The target is a HEPN domain-containing protein from Pseudomonadota.

Target sequence: MSPDRYLDKARRALASARLLLEDGDTEGACNRAYYAMFDAAHAALLAGVPDFNTGSTKTHRGLIAALGRYLIVPGHLPDTLGRALNQVERVRLLADYTGEGIDACKARWAIQQAAEFLSQIEASISIDR

Starting binder: DAIEELREKILRRLRDRLSEDEYDEVREEMEEALDEIDDDDDEEAVRYMRYILWVFYPDLPEFEDLFDAFEQ

A model of the two together, with the target as the first chain:
Amino acid sequence: MSPDRYLDKARRALASARLLLEDGDTEGACNRAYYAMFDAAHAALLAGVPDFNTGSTKTHRGLIAALGRYLIVPGHLPDTLGRALNQVERVRLLADYTGEGIDACKARWAIQQAAEFLSQIEASISIDR
Amino acid sequence: DAIEELREKILRRLRDRLSEDEYDEVREEMEEALDEIDDDDDEEAVRYMRYILWVFYPDLPEFEDLFDAFEQ
């Protein structure tokens, strides 16, 4: 509900992603990395947009559109965040649907994307000082 | 209005590359977002359309000629 709760969820999901990768569960790692980014994006919107309604952001496209409309286009976040979120979701969905393994390199890349995403959002939220 | 003309040119180009369902989704998404942007804020509308193309359709043809023509 609050931005801080979403940030806590995002941090836990990222930590879980790292543990899953160490355990060899590359598909689980990608899934957790994506949800870390999903939760961080919600934290950013709730912190930066007064009375923000999460109705449209329950879907991936709706979340990316809201990030663009309210945070990226006004200049608060770089557009690379929207692209990173979309790229990690594509990797996650292929792993979920095909049952084909994701190599460790791709899972590590997804975790790196999620870590960078969360870092930039945490910095953005702190502009209030 | 000029933003509507730009949107229509972008959508026309996308129509040849997207499935009917994908086309309908992007069309509705752009309509909703542009309705919420102030009518006199053309820069914001242009930035939004660039962002959506950049994020969702990075493998499709460059649209910069349309944006350049609009900004003249």

Nothing here has been measured: every structure and every effect on binding comes from computer prediction.

Q: What does E29L+Y48K+Y51P do to the starting binder?

A: It is predicted to weaken binding greatly. The variant cannot be placed reliably, so only the old contacts are known. Binder E29 (helix 2) forms a salt bridge with target R61. In helix 3, Y48 rests on target R69 and V73, and Y51 lies across target I64, G68, I72, D79 and G82. Proline removes that broad ring and probably distorts the helix. The starting binder stays.

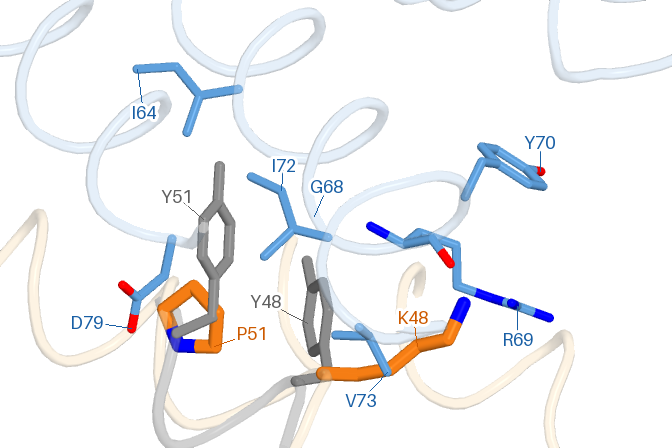
Y51P and Y48K laid onto the earlier pose near target I64, G68, R69 and V73, with old side chains gray, new ones orange and target residues blue. Each close-up shows one of several predicted models, with close polar atoms joined by dashes; the text counts only contacts that most of the models share.

Q: How does E29F+F56I+Y57D compare with the starting binder?

A: It is a much poorer predicted binder and is dropped. Again no trustworthy pose emerges. Phenylalanine cannot keep the salt bridge from binder E29, and isoleucine replaces the F56 ring that meets target R61, I64 and N86. Binder Y57 only grazes the target. The blame cannot be divided.

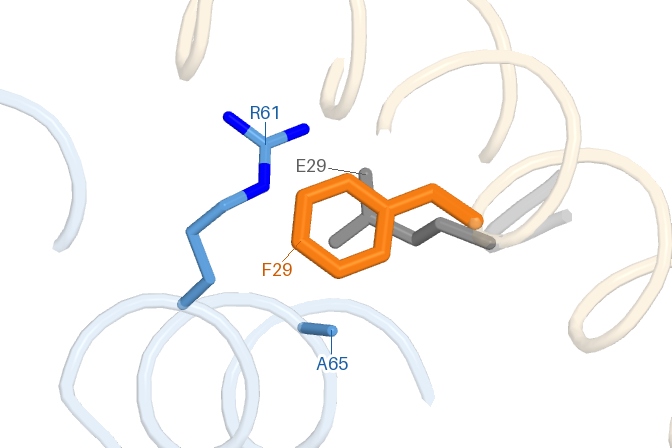
E29F laid onto the earlier pose beside target R61 and A65.

Q: What happens with F56Y alone?

A: It is predicted to weaken binding and is not kept. The binder's ring at the end of helix 3 still meets target R61 and N86 but leaves I64. The added hydroxyl finds no hydrogen bond, so in this setting it seems to cost a hydrophobic contact for no return.

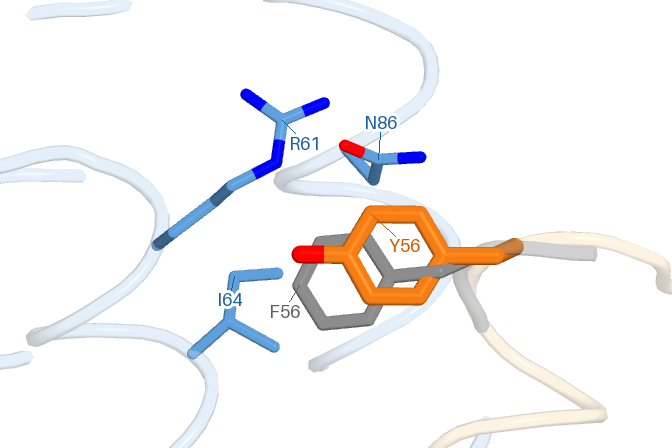
F56Y with target R61, I64 and N86.

Q: And E25Y+E44Q+P58A?

A: This is a poorer predicted binder, so the starting design stands. Binder Y25 lies against target R61 and hydrogen-bonds to its backbone, while positions 44 and 58 behave as before. However, binder E29 loses its salt bridge to R61 and V55 leaves target R83, which may outweigh the gain.

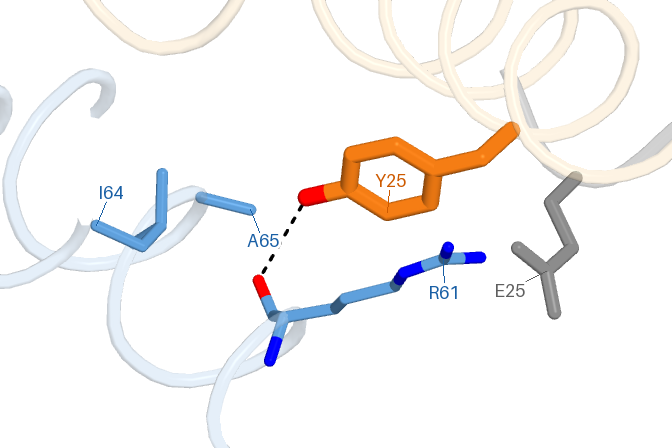
E25Y with target R61, I64 and A65.

Q: What comes of Y48L+W54A+V55H?

A: Predicted binding is far weaker, and the trial is discarded. No dependable pose is found. The mutations remove the binder's ring at 48 and the W54 ring covering target D79 and R83. They also put a larger, polar histidine where V55 nestles among target I64, G82, R83 and N86.

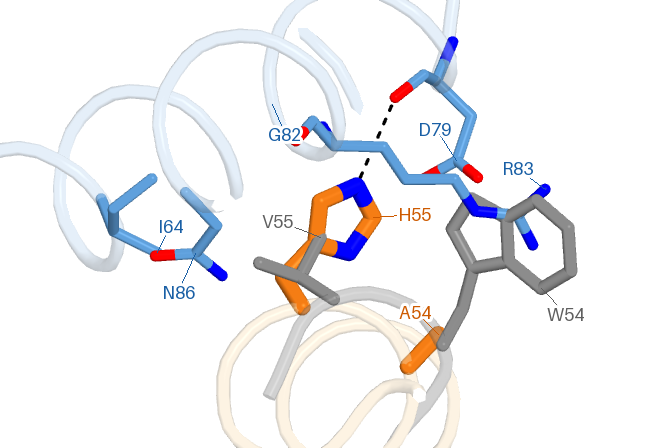
V55H and W54A laid onto the earlier pose near target I64, D79, G82, R83 and N86.

Q: How does Y48I+Y51F+V55I fare?

A: It too is a much poorer predicted binder and is dropped. Its placement is uncertain. Phenylalanine lacks the hydroxyl that lets binder Y51 hydrogen-bond to the backbone of target I64, position 48 loses its ring, and 55 grows. Any of these could matter.

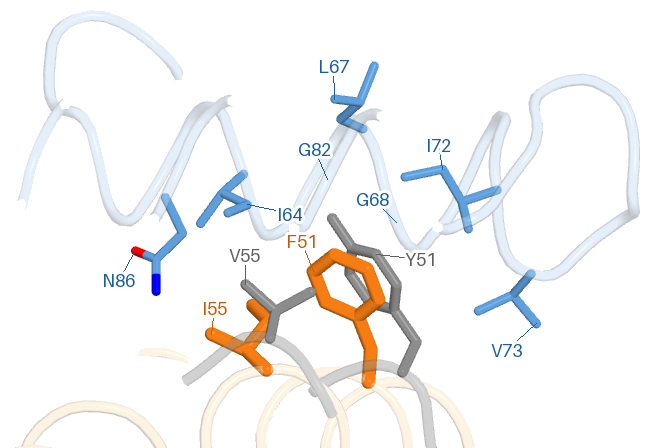
Y51F and V55I laid onto the earlier pose near target I64, G68, I72, G82 and N86.

Q: What is the effect of E36P+Y57W+P58I?

A: The set is predicted to weaken binding sharply and is not kept. There is no reliable pose to inspect. Binder E36 hydrogen-bonds to target R69 and Y70, and a proline there may disturb helix 2. Binder positions 57 and 58 contribute little contact beforehand.

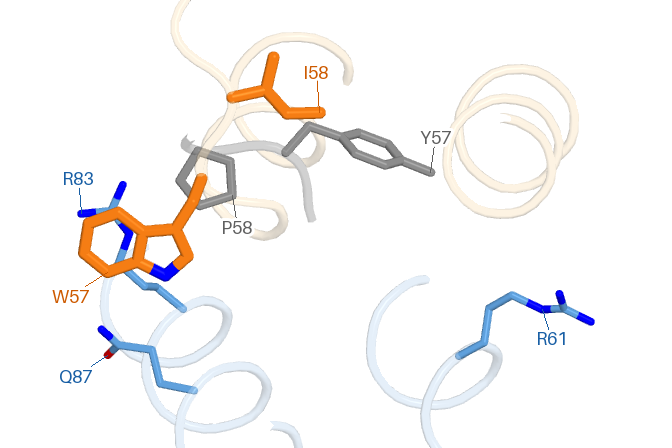
Y57W and P58I laid onto the earlier pose near target R61, R83 and Q87.

Q: What about W54Y+F56Y+P58G?

A: This is a better predicted binder and becomes the best design so far. Binder Y54 still covers target D79 and R83. Y56 now meets target I64 and N86 and makes a backbone hydrogen bond with R90. Binder E22 and E28 gain salt bridges to target R90 and R61, though a few other contacts lapse. Since F56Y alone is unfavorable, its partners evidently matter, perhaps because glycine lets the loop after helix 3 resettle.

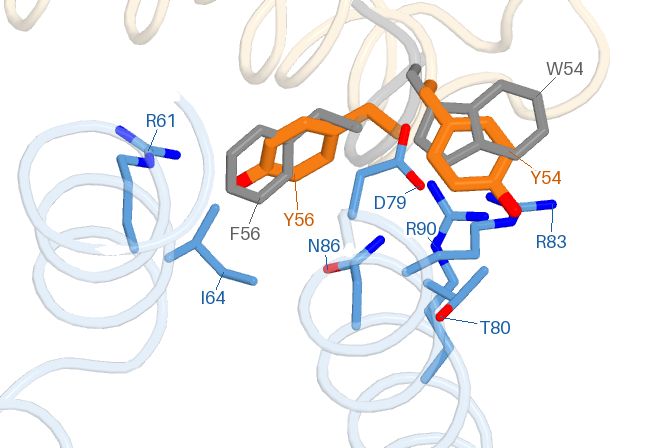
F56Y and W54Y with target I64, D79, R83, N86 and R90.

Q: Starting from that design, what does A33F+E36S+V46A do?

A: It is predicted to strengthen binding, and all three mutations are carried forward. In binder helix 2, F33 reaches target R69, which alanine did not, while S36 gives up the salt bridge to it. A46 stays clear of the target. Pairing with target R61 shifts from binder E28 and E29 to E22. A ring against arginine's long, flat side chain plausibly helps, but is not tested alone.

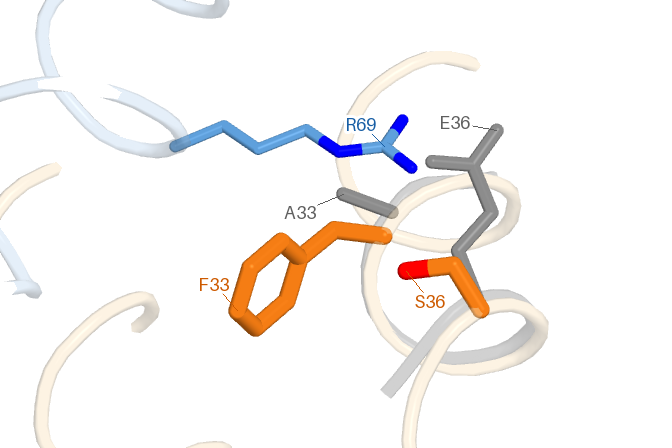
E36S and A33F at target R69, with the old binder laid onto the new pose.

Q: How does E29I+E44F+Y48F compare?

A: It is a better predicted binder and is now the best design so far. Binder F44 spreads over target R69, V73 and P74, where glutamate only brushed V73. F48 adds target A65 and R69 to G68 and V73. I29 leans on target R61, and binder E28 regains its salt bridge there. Fuller hydrophobic cover of this patch is a likely reason.

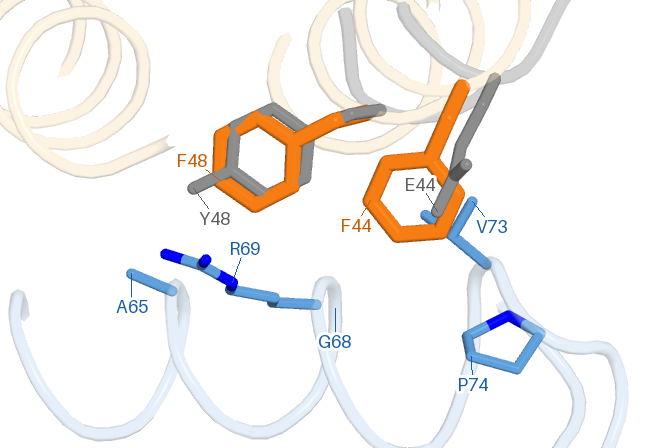
Y48F and E44F with target A65, G68, R69, V73 and P74.

Q: What follows from E28Y+I29F+F44Q?

A: Predicted binding weakens greatly, and the best design so far is unchanged. Binder Y28 and Q44 make no lasting contact, and F29 hardly reaches target R61. The salt bridges from binder E28 and E32 to R61 both vanish, along with the ring over target V73 and P74.

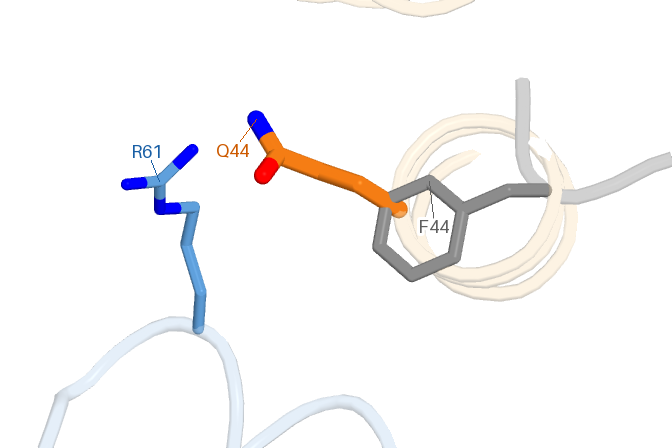
F44Q, with the old binder laid onto the new pose and target R61 drawn.

Q: Where does S36W+F48V+Y54N lead?

A: To a much poorer predicted binder, which is set aside. Binder V48 reaches only target V73, and N54 keeps a backbone hydrogen bond with target R83 but no longer covers it or D79. W36 gains target A65, while binder F33 slides off R69. The new bulk apparently cannot replace the rings at 48 and 54.

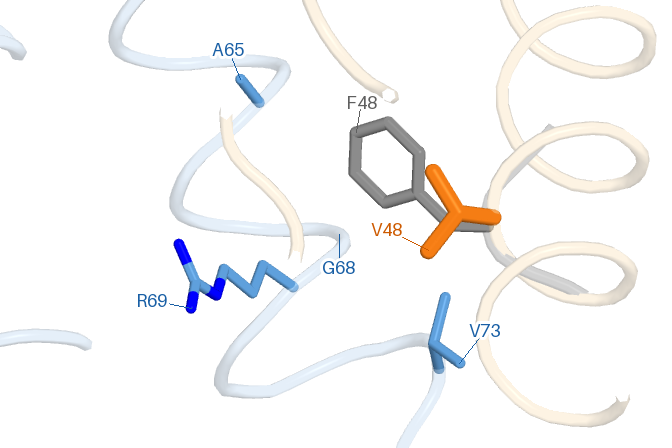
F48V with target A65, G68, R69 and V73.

Q: What does E32K+F48Y+I52L change?

A: It is predicted to weaken binding by a wide margin and is dropped. Binder Y48 keeps most of its contacts and hydrogen-bonds to the backbone of target A65, while position 52 stays marginal. K32 loses the salt bridge to target R61, as does binder E28, although E25 gains one. Placing a positive charge near that arginine is a plausible cause.

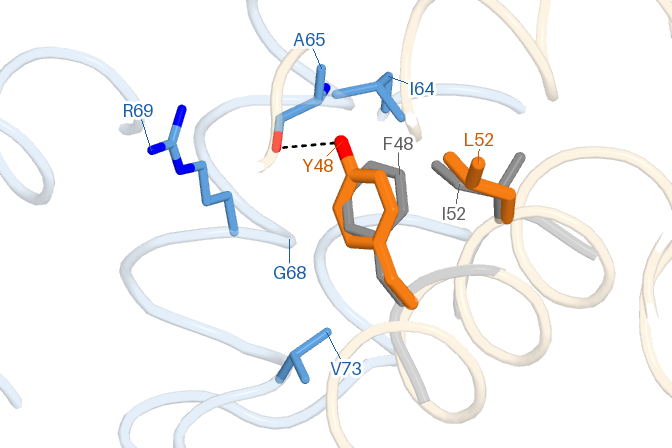
F48Y and I52L with target I64, A65, G68, R69 and V73.

Q: How does E22Q+Y54K+Y56K turn out?

A: The variant is a far poorer predicted binder and is not kept. Binder K54 forms a salt bridge with target D79 and K56 hydrogen-bonds to target N86, but Q22 leaves target R90, and neither 54 nor V55 lies against target R83 any longer. Lysines may be unwelcome beside these arginines, despite their new polar bonds.

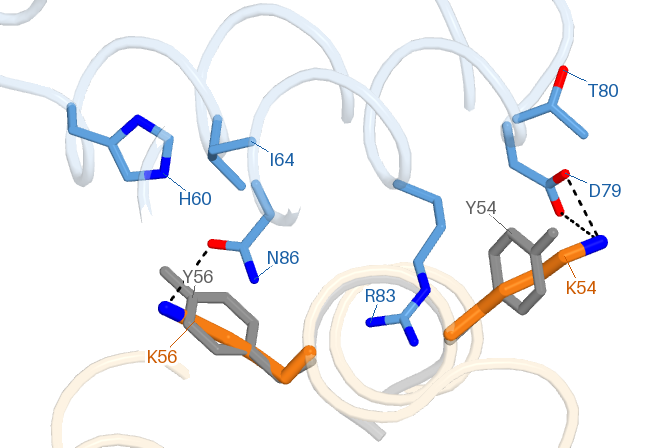
Y56K and Y54K with target D79, R83 and N86.

Q: And E28D+F33Y+I37Q?

A: Predicted binding is about the same, and the best design so far stays. Binder Y33 rests on target R69 as phenylalanine does. The shorter D28 touches target R61 without a salt bridge, binder E25 moves against R61, and Q37, in a loop, makes no contact. That particular salt bridge appears dispensable here.

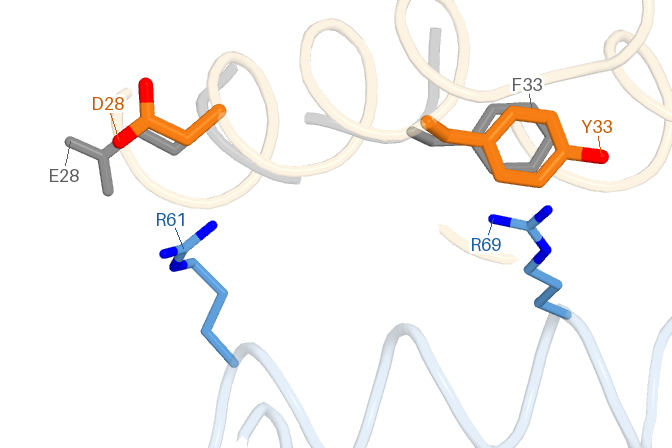
E28D and F33Y with target R61 and R69.

Q: What is the result of E32V+F48N+V55I?

A: It is predicted to weaken binding substantially and is discarded. Binder V32 cannot pair with target R61, and the small, polar N48 retains only target V73. I55 keeps its backbone hydrogen bonds but no longer fits against target N86. Each mutation costs contact, so none can be singled out.

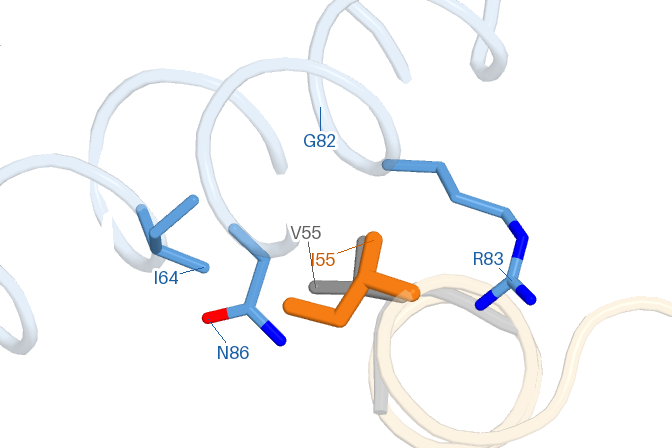
V55I with target I64, G82, R83 and N86.

Q: What does P61S do by itself?

A: It gives a better predicted binder, which becomes the best design so far. Binder position 61, in helix 4, has no persistent contact with the target as either proline or serine. The contacts do not explain the gain; an effect on the binder's own fold is possible.

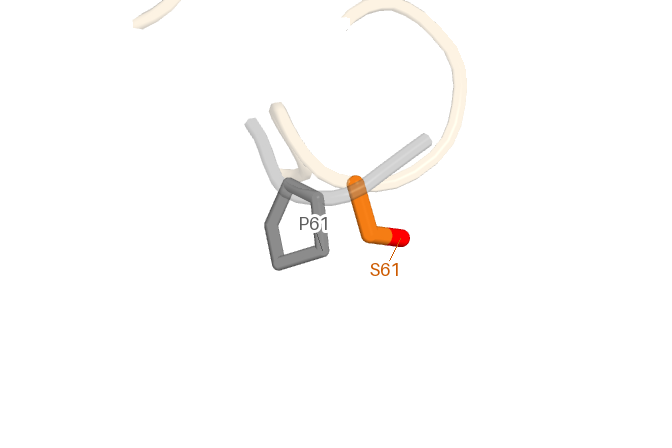
P61S, with no target residue close enough to be drawn.

Q: How does F44L+F48W+Y57F compare with that design?

A: Binding is predicted to weaken, so the mutations are left out. Binder L44 only skims target V73 and misses R69 and P74. W48 holds target A65, G68 and R69 but loses V73, and position 57 remains peripheral. Binder S36 also loses its hydrogen bond to R69. Phenylalanine seems to fit both 44 and 48 more closely.

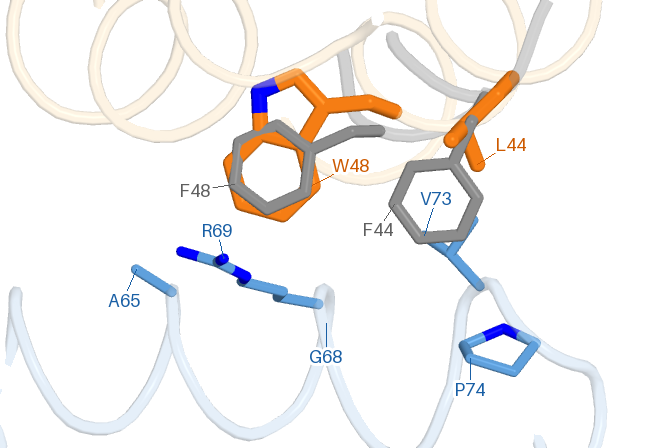
F48W and F44L with target A65, G68, R69, V73 and P74.

Q: What happens with I52V+V55I+Y57F?

A: This is a poorer predicted binder and is not kept. Binder V52 loses a faint contact with target I64, and F57 changes little. Both I55 and Y56 cease to lie against target N86, and binder Y54 loses its backbone hydrogen bond with target R83. Isoleucine may be too large for valine's niche.

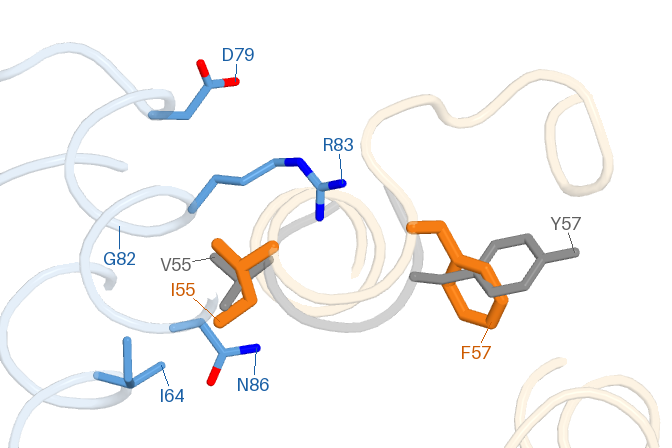
V55I and Y57F with target I64, D79, G82, R83 and N86.

The best design overall carries E29I+A33F+E36S+E44F+V46A+Y48F+W54Y+F56Y+P58G+P61S. It is a far better predicted binder than the start, and its interface is modelled with confidence.

Final binder: DAIEELREKILRRLRDRLSEDEYDEVREIMEEFLDSIDDDDDEFAARFMRYILYVYYGDLSEFEDLFDAFEQ

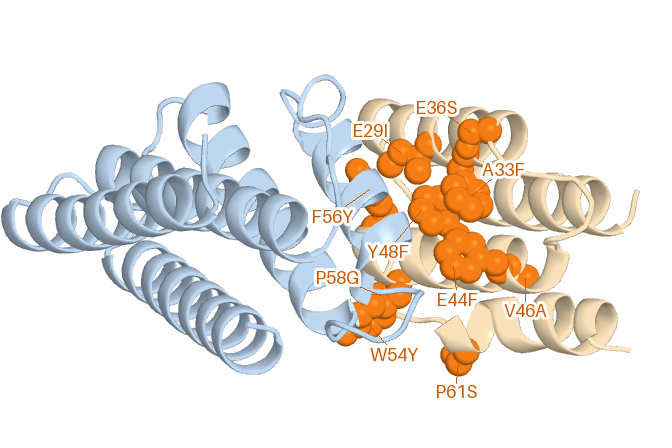
The whole final complex, with the target pale blue, the binder pale orange and side chains that differ from the start as orange spheres.

The predictions favor a binder whose helix 3 lays aromatic and hydrophobic side chains along the target. Phenylalanines at binder 44 and 48 cover target A65, G68, R69, V73 and P74, with R47 also against V73. Binder Y51 spans target I64, G68, I72 and V73 and hydrogen-bonds to the I64 backbone. A compact valine at 55 fits among target I64, G82, R83 and N86, flanked by binder Y54 on target D79 and R83 and Y56 on N86.

In helix 2, the predictions favor acidic residues at binder 28 and 32 around target R61, with I29 alongside, and a ring at 33 with serine at 36 against target R69.

They disfavor lysines near the target's arginines, prolines at binder 36 or 51, non-aromatic residues at 48 or 54, and anything larger than valine at 55. Most of these changes are tested only in combination, so they are leads to follow with care. F56Y shows that a mutation's effect can depend on its partners, and P61S that a position away from the interface can matter too.